Mutating a helical minibinder against a Pellino RING domain-containing protein

The target was a Pellino RING domain-containing protein from Ecdysozoa, possibly a single domain of it: MLTKHHLERQIDELNAGRPQCPVGLNTLVIPRKVTLRINEKQQPYVYLKCGHVQGHHDWGQDKDSPGARRCPMCLEVGPVVTLIVGIEPAFYVDNGPPTFVFNPCGHMASEKTVKYWASVPIPHGTNGFDAMCPFCATPLSGYPGYAKLIFQDNVD

The starting design was a 67-residue minibinder: PPPEEERAYYEHRREVFEKWYEQLTKYGGGDDDLMREFKEVLKTADDEESMAELYELLYLILERAAQ

A model of the two together, with the target as the first chain:
């Protein structure tokens, strides 16, 4: 599909920027296929409060709150999840780059796409407050239900 | 014949729509014509045509819910 190829091209452009884990200094790889097998050290994770993208590491681990970690960039404590590409082209409302992420599932999408789905009311209808990620039908958490991704590029 | 990667791709897309169906029924959408048609298409969905039909049905259901 033209839309699927456009998404793959945009993921390739993000990877061409060689995003880096600020702790381990290793290059991260954003997978563009559902069944992609990647090196665990290359797997990108996102801090959902701030949007910073990092690799797998143990820095900032909170023993009392599994799944919560201190971000080495902003020092905020919060949830960290795997960064996942949403593979379904029809859920994207534009051709913008996937530089935003849904909270809490970790699915990437364009700014316009996350804003659209965060504003869509759900069938239980009262006040329209349970917006969902279209890629997994998980209710969005927090306000506004998404974050802007912040990559740490190292082009040396 | 489709490769294993293509089969996994459509299986994943169908699983996403199954999760949508679960959420929609949980929040009161279970027994009308749109929801029944969504469920019927979902039972056999395995190609681009059936996925496009599921998208249309989903957007119609969500648009109705927004009223």
């Amino acid at each position: 599909m033209l839309t699927k190829h456009h998404l793959e091209r945009q993921i390739d452009e993000l990877n061409a920027g060689r995003p880096q884990c600020p702790v381990g200094l290793n290059t991260l790889v954003i997978p563009r296929k559902v069944t992609l097998r990647i090196n665990e050290k290359q797997q990108p994770y996102v801090y959902l409060k701030c949007g910073h993208v990092q690799g797998h590491h143990d820095w900032g681990q909170d023993k009392d709150s599994p799944g919560a970690r201190r971000c080495p960039m902003c020092l905020e404590v919060g949830p960290v999840v795997t960064l996942i590409v949403g593979i379904e082209p029809a859920f994207y409302v534009d051709n913008g780059p996937p530089t935003f992420v849904f909270n809490p599932c970790g699915h990437m999408a364009s700014e316009k796409t996350v804003k659209y789905w965060a504003s869509v009311p759900i069938p239980h209808g009262t006040n329209g407050f349970d917006a969902m990620c279209p890629f997994c039908a998980t209710p969005l958490s927090g306000y506004p239900g998404y974050a802007k991704l912040i990559f740490q590029d190292n082009v040396d | 014949p489709p490769p294993e990667e293509e089969r996994a791709y459509y299986e994943h897309r169908r699983e996403v729509f199954e999760k949508w169906y679960e959420q929609l029924t949980k929040y009161g959408g279970g027994d009308d014509d749109l929801m029944r048609e969504f469920k019927e298409v979902l039972k056999t969905a395995d190609d681009e045509e059936s996925m496009a039909e599921l998208y249309e049905l989903l957007y119609l259901i969500l648009e109705r819910a927004a009223q």

The site combined target helices, carrying A90, F91 and W117, with loops around K33, I87, P123 and P134. The binder's first helix ran across it, from salt bridges at one end (E5 to target K33, R13 to target E88) to W20, Q23 and Y27 around target M132 at the other. Its third helix laid Y55 and L58 against target F91, and L62 against target W117.

Nothing here was measured; both the structures and the effects on binding were computational predictions. Each variant was built on the best design so far, called the template, and compared with it.

1. E5S+L24K changed two residues of the first helix: E5, which paired with target K33, and L24, which rested on target P123. The variant was predicted to come out far behind the starting design. It had no reliable pose, so its contacts could not be read. Losing a salt bridge and putting a charge beside proline were both plausible costs.

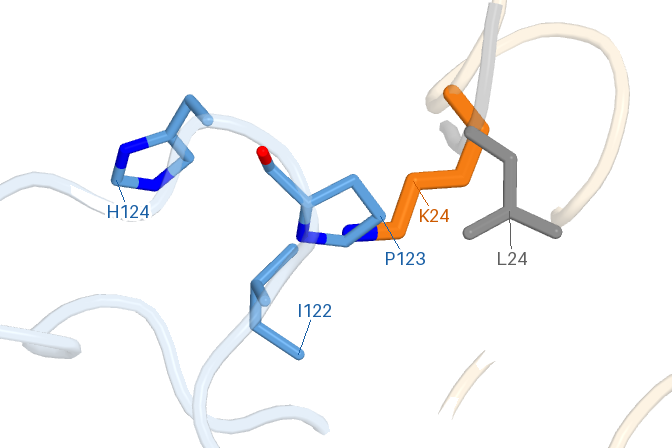
L24K near target I122, P123 and H124, with the variant laid onto the template's pose, the old side chain gray, the new one orange and target residues blue. In every panel, a dashed line is a polar contact in that particular model; the discussion ignores those that don't recur across predictions.

2. K19Y+Y55F replaced a first-helix lysine that only grazed target C136 and A137, and a third-helix tyrosine that covered target A90 and F91. Once these were introduced, the design became a much weaker binder in the prediction. The model could not place it with confidence, and this pair alone could not separate the added ring from the missing hydroxyl.

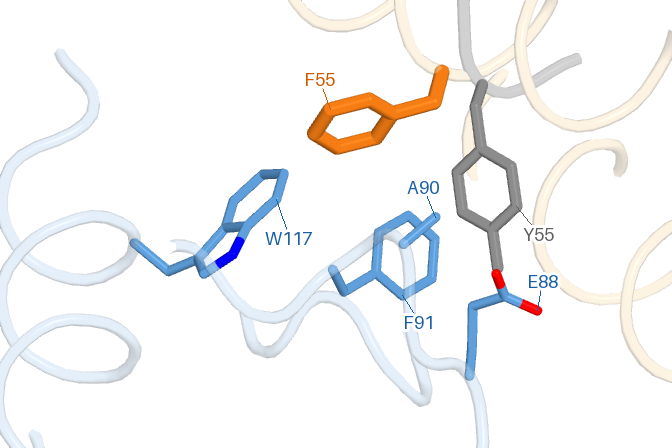
Y55F beside target E88, A90, F91 and W117.

3. W20L exchanged the tryptophan that sat among target W117, M132, P134 and A137 and hydrogen-bonded to the P134 backbone. When it was modeled, the complex was destabilized, and the pose became uncertain. Leucine is hydrophobic too, but it has neither the broad face of an indole nor its NH donor, and the site probably used both.

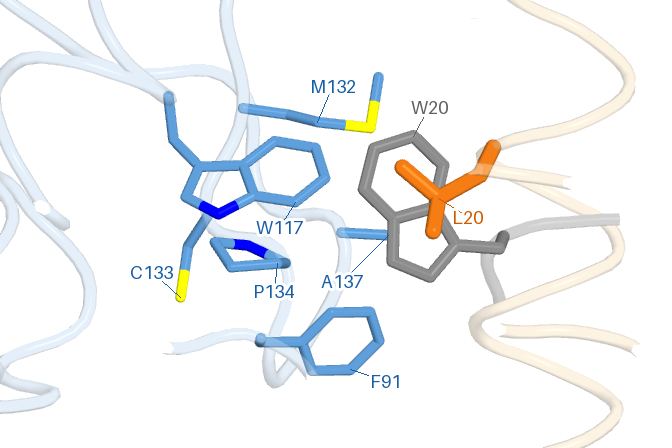
W20L among target F91, W117, M132, P134 and A137.

4. E5K+L62A reversed the charge facing target K33 and shortened the third-helix leucine lying against target W117. The calculation put this variant far behind the template, with no dependable placement on the target. Repulsion between two lysines, lost hydrophobic contact, or both could have been responsible.

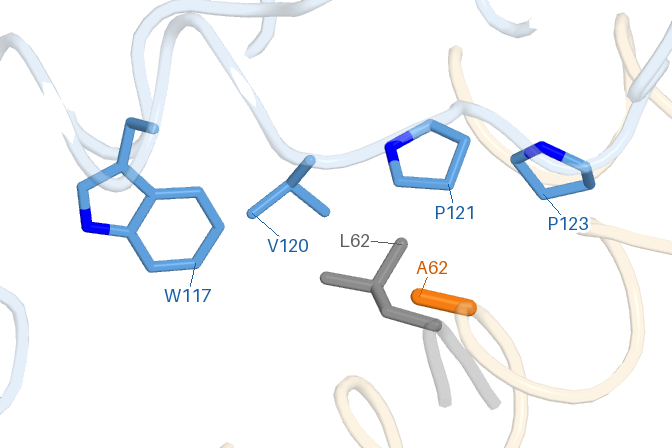
L62A near target W117, V120, P121 and P123, with the variant laid onto the template's pose.

5. Y27E replaced a tyrosine late in the first helix that leaned on target H124 and M132 and shared a backbone hydrogen bond with H124. With it, the design became a tighter predicted binder and the new template. E27 lay against target G125 and binder V16 reached target F91, while Q23 lost its hydrogen bond to target A137 and L24 left target P123. Removing the ring may have let the helix settle differently, though the contacts gave no clear explanation.

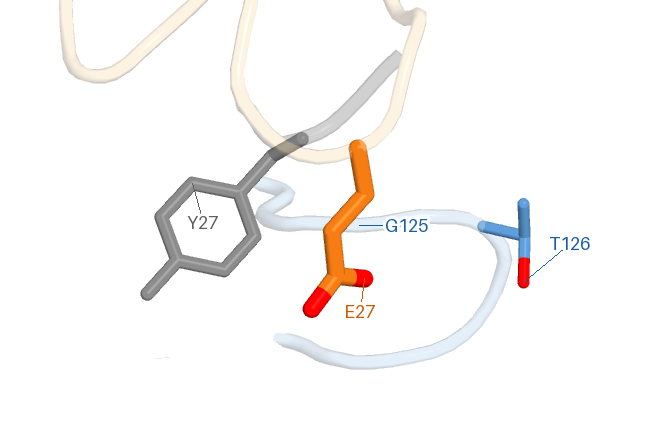
Y27E beside target G125 and T126, with the earlier binder laid onto the variant's pose.

6. E5Q+Q23L neutralized the partner of target K33 and took the amide from Q23, which lay on target M132 and A137. In the model, the complex was destabilized. L23 kept both neighbors, but Q5 made no lasting contact and binder H12 left target V34. New packing of R13 on target I87 and E27 on target H124 did not compensate. The broken salt bridge was a likely cost, although it was not isolated.

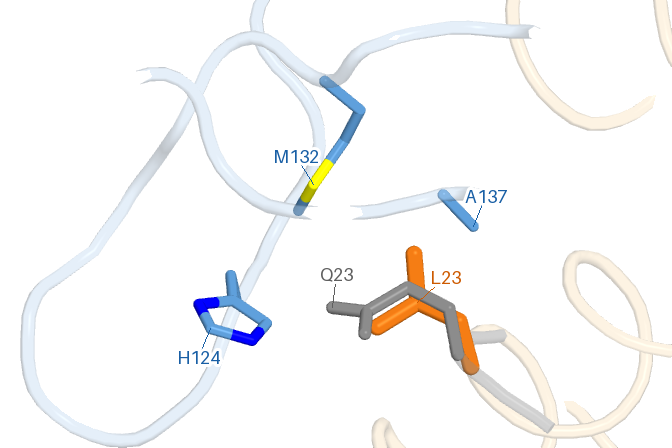
Q23L beside target H124, M132 and A137.

7. K19E+W20P altered adjacent residues: K19, now resting on target C136, and W20, still hydrogen-bonded to target P134 and now also touching target I122. The pair was predicted to fall far behind the template, and no trustworthy pose emerged. Proline removes the indole and tends to break a helix, which could have been enough whatever the charge reversal did.

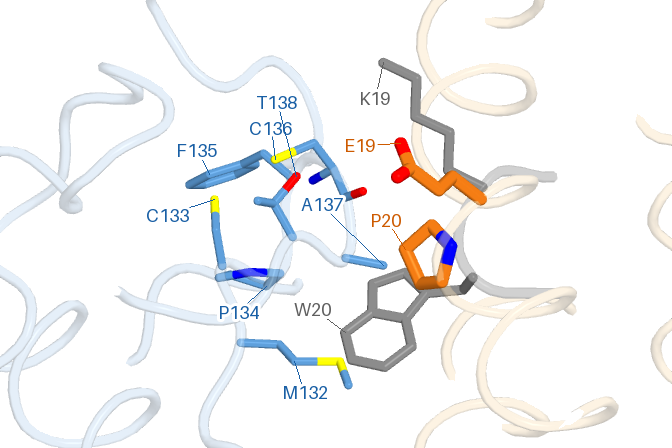
K19E+W20P along target M132 to T138, with the variant laid onto the template's pose.

8. Q23N+A65V shortened the glutamine over target M132 and A137 and enlarged the third-helix alanine against target P123. Once both were in, predicted binding weakened. N23 traded its packing for a hydrogen bond to the target A137 backbone, and V65 stayed on P123. Binder H12 gained a hydrogen bond to target E88, but R13 lost its salt bridge to that residue, now only packing against it, and F17 lost contact with it. That rearrangement may have cost more than the new bonds returned.

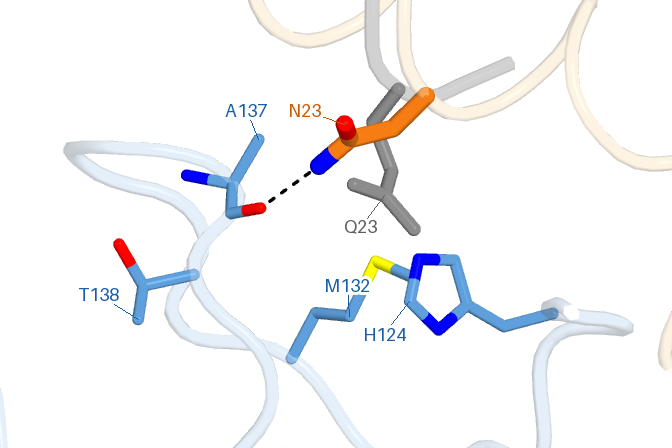
Q23N with target H124, M132, A137 and T138.

9. K19V+Q23E changed the lysine on target C136 and the glutamine on target M132 and A137. When modeled, the complex was strongly destabilized, leaving no pose firm enough to interpret. Valine branches close to the backbone and suits helices poorly, while glutamate would have brought a charge to a largely nonpolar patch; either might have contributed.

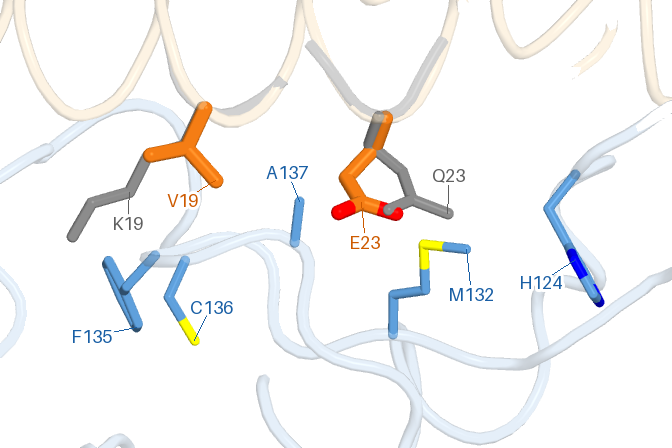
K19V+Q23E near target H124, M132, C136 and A137, with the variant laid onto the template's pose.

10. Q23N+E27K shortened the same glutamine and reversed the charge next to target G125. This variant was predicted to come out about level with the template and was not kept. The binder shifted: N23 touched target D130 and M132 and hydrogen-bonded to the D130 backbone, and K27 met target G128. Binder R13, V16 and K19 gained packing, while Y9 lost target K4 and H12 lost target V34 and I87. The gains and losses apparently canceled.

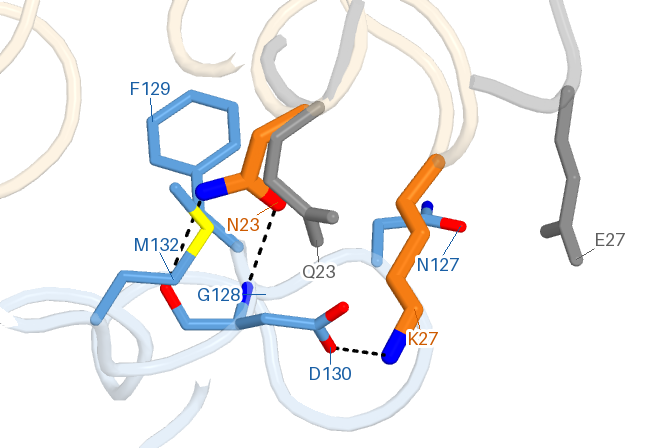
Q23N+E27K near target G128, F129, D130 and M132, with the earlier binder laid onto the variant's pose.

11. E5D+A65N shortened the acid paired with target K33 and put an amide where alanine met target P123. With these mutations, the design became a weaker binder by calculation. D5 kept the salt bridge and N65 still touched P123, so the contacts did not explain the loss. Aspartate and asparagine both favor helices less than the residues they replaced, which may have mattered.

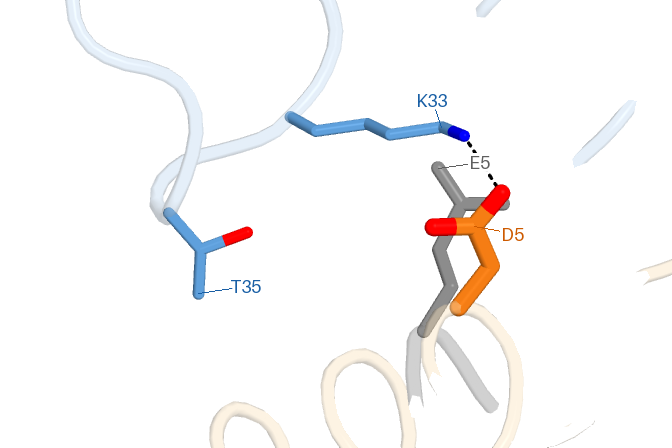
E5D beside target K33 and T35.

12. H12R+A66S replaced a first-helix histidine lying on target V34 and I87, and an alanine near the C terminus that by then had no persistent contact. The modeled complex was stabilized, and both mutations entered the template. R12 lay along target T35 and I87, binder R13 also reached I87, and S66 stayed free of the target. Arginine's long aliphatic stem may have fitted this loop surface better, though the two mutations were not tried separately.

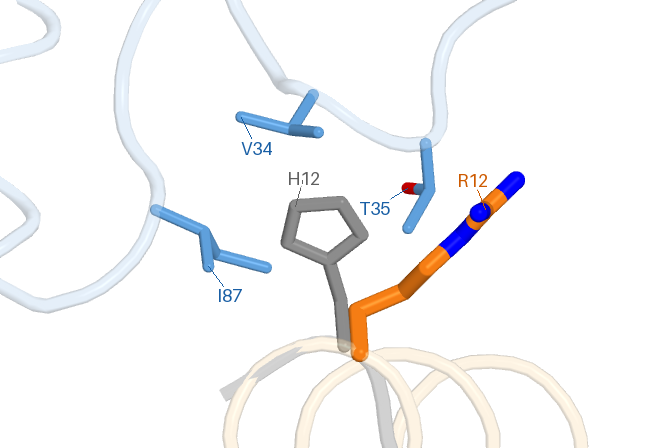
H12R with target V34, T35 and I87.

13. L58F+A65E changed two third-helix residues: L58, which sat on target F91, and A65, which in this template just brushed target F129. The prediction placed the variant far behind the template. F58 touched target F91 and W117, E65 met target P123, and binder Y59 reached W117, but W20 lost target F91 and Y9 lost target I87. The larger ring may have won contacts at the first helix's expense, or the acid may have been poorly solvated beside proline.

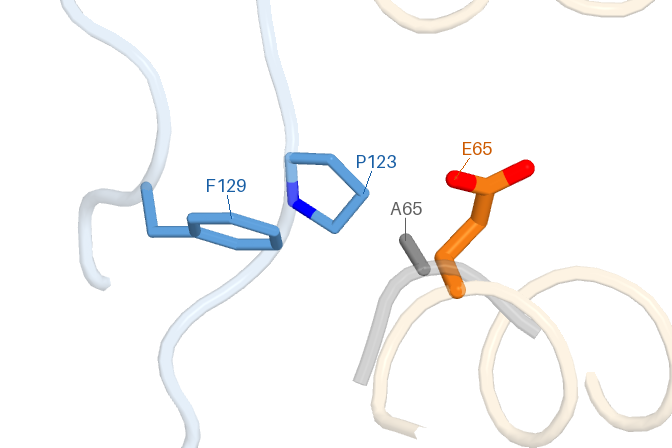
A65E beside target P123 and F129.

14. K19F, on its own, replaced the lysine against target C136. Once it was introduced, the design became a far weaker predicted binder and could not be positioned reliably. Together with the tyrosine in variant 2, this suggested that a rigid aromatic ring did not fit where the flexible lysine had lain.

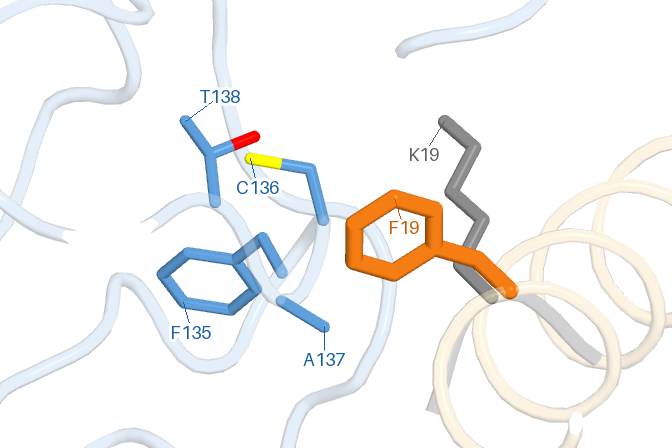
K19F near target F135, C136, A137 and T138, with the variant laid onto the template's pose.

15. F17Y+R36K added a hydroxyl to the first-helix ring resting on target E88 and F91, and swapped a second-helix arginine that had no regular contact with the target. When the pair was modeled, the complex was stabilized, and this became the template. Y17 kept both contacts and added a hydrogen bond to E88, while K36 stayed out of the interface. Binder Q23 gained a hydrogen bond to target H124, and R12 moved from target T35 to V34. The hydroxyl was the likelier contributor, giving a nearby carboxylate a partner without sacrificing packing, but no variant isolated it.

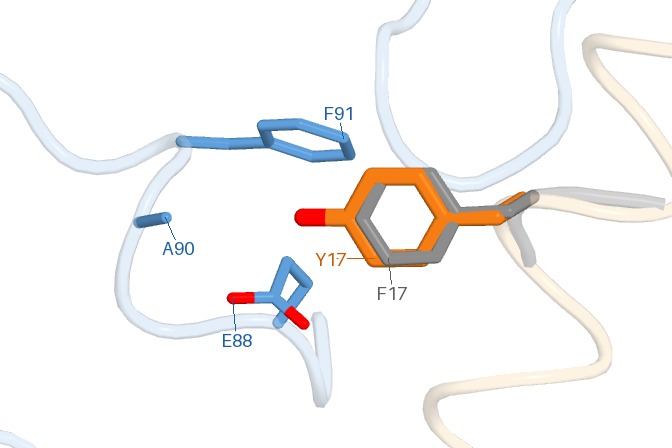
F17Y with target E88, A90 and F91.

16. Y55F+L62V removed the hydroxyl from the ring on target A90 and F91 and shortened the leucine spanning target W117 and I122. The variant was computed to come out behind the template. F55 held the same neighbors, whereas V62 reached only I122. Lost packing against W117 was the most visible candidate for the cost, and would also have fitted the alanine in variant 4.

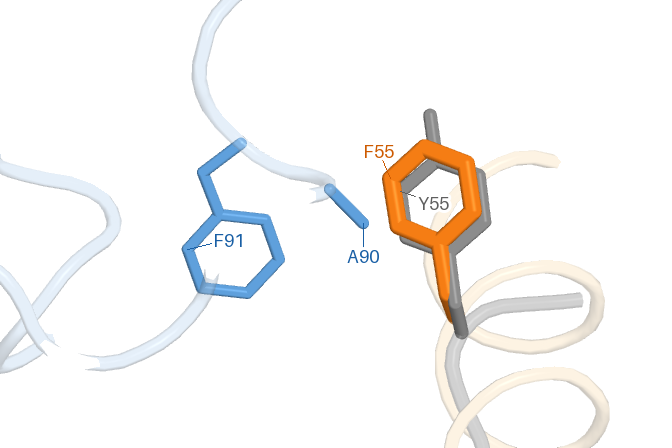
Y55F, from Y55F+L62V, beside target A90 and F91.

17. K19L+Y55F put leucine in place of the lysine on target C136 and again changed the tyrosine on target A90 and F91. Predicted binding became neither appreciably tighter nor weaker, and the template stayed. Both new residues kept the old contacts. Unless opposing effects canceled, the Y55 hydroxyl was dispensable, which pointed toward K19Y in variant 2 and L62V in variant 16 as the costly mutations.

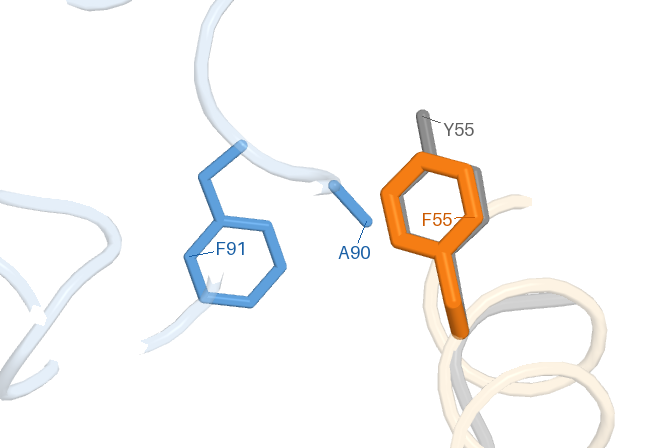
Y55F, from K19L+Y55F, beside target A90 and F91.

The best design overall was variant 15, carrying H12R+F17Y+Y27E+R36K+A66S. It was predicted to bind far better than the starting design, and its interface was modeled with confidence.

Its sequence was: PPPEEERAYYERRREVYEKWYEQLTKEGGGDDDLMKEFKEVLKTADDEESMAELYELLYLILERASQ

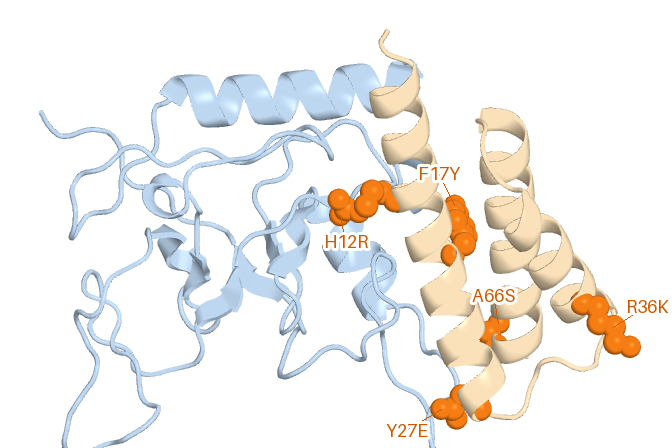
The whole final complex, with the target pale blue, the binder pale orange and the side chains that differ from the start shown as orange spheres.

The predictions favored a binder with a hydrophobic center and polar partners around it. At the center, they favored tryptophan at 20, spanning target F91, I122, M132, P134 and A137 and donating a hydrogen bond to the P134 backbone. Binder V16, L58 and an aromatic ring at 55 surrounded target F91, while L62 was long enough to reach target W117 and alanine sufficed at 65 beside target P123.

Around that center, the favored design had glutamate at 5 for target K33, arginine at 12 along target V34 and I87, and both R13 and Y17 engaging target E88. Glutamine at 23 combined packing with a hydrogen bond to target H124, and glutamate was preferred to tyrosine at 27 beside target G125. Position 19 appeared to accept lysine or leucine against target C136.

The clearest things to avoid, from single mutations, were a phenyl ring at 19 and the loss of the indole at 20. With less certainty, since the mutations came in pairs, the predictions also argued against replacing E5, putting a charge at 23 or 24, shortening L62, or enlarging the side chains at 58 and 65.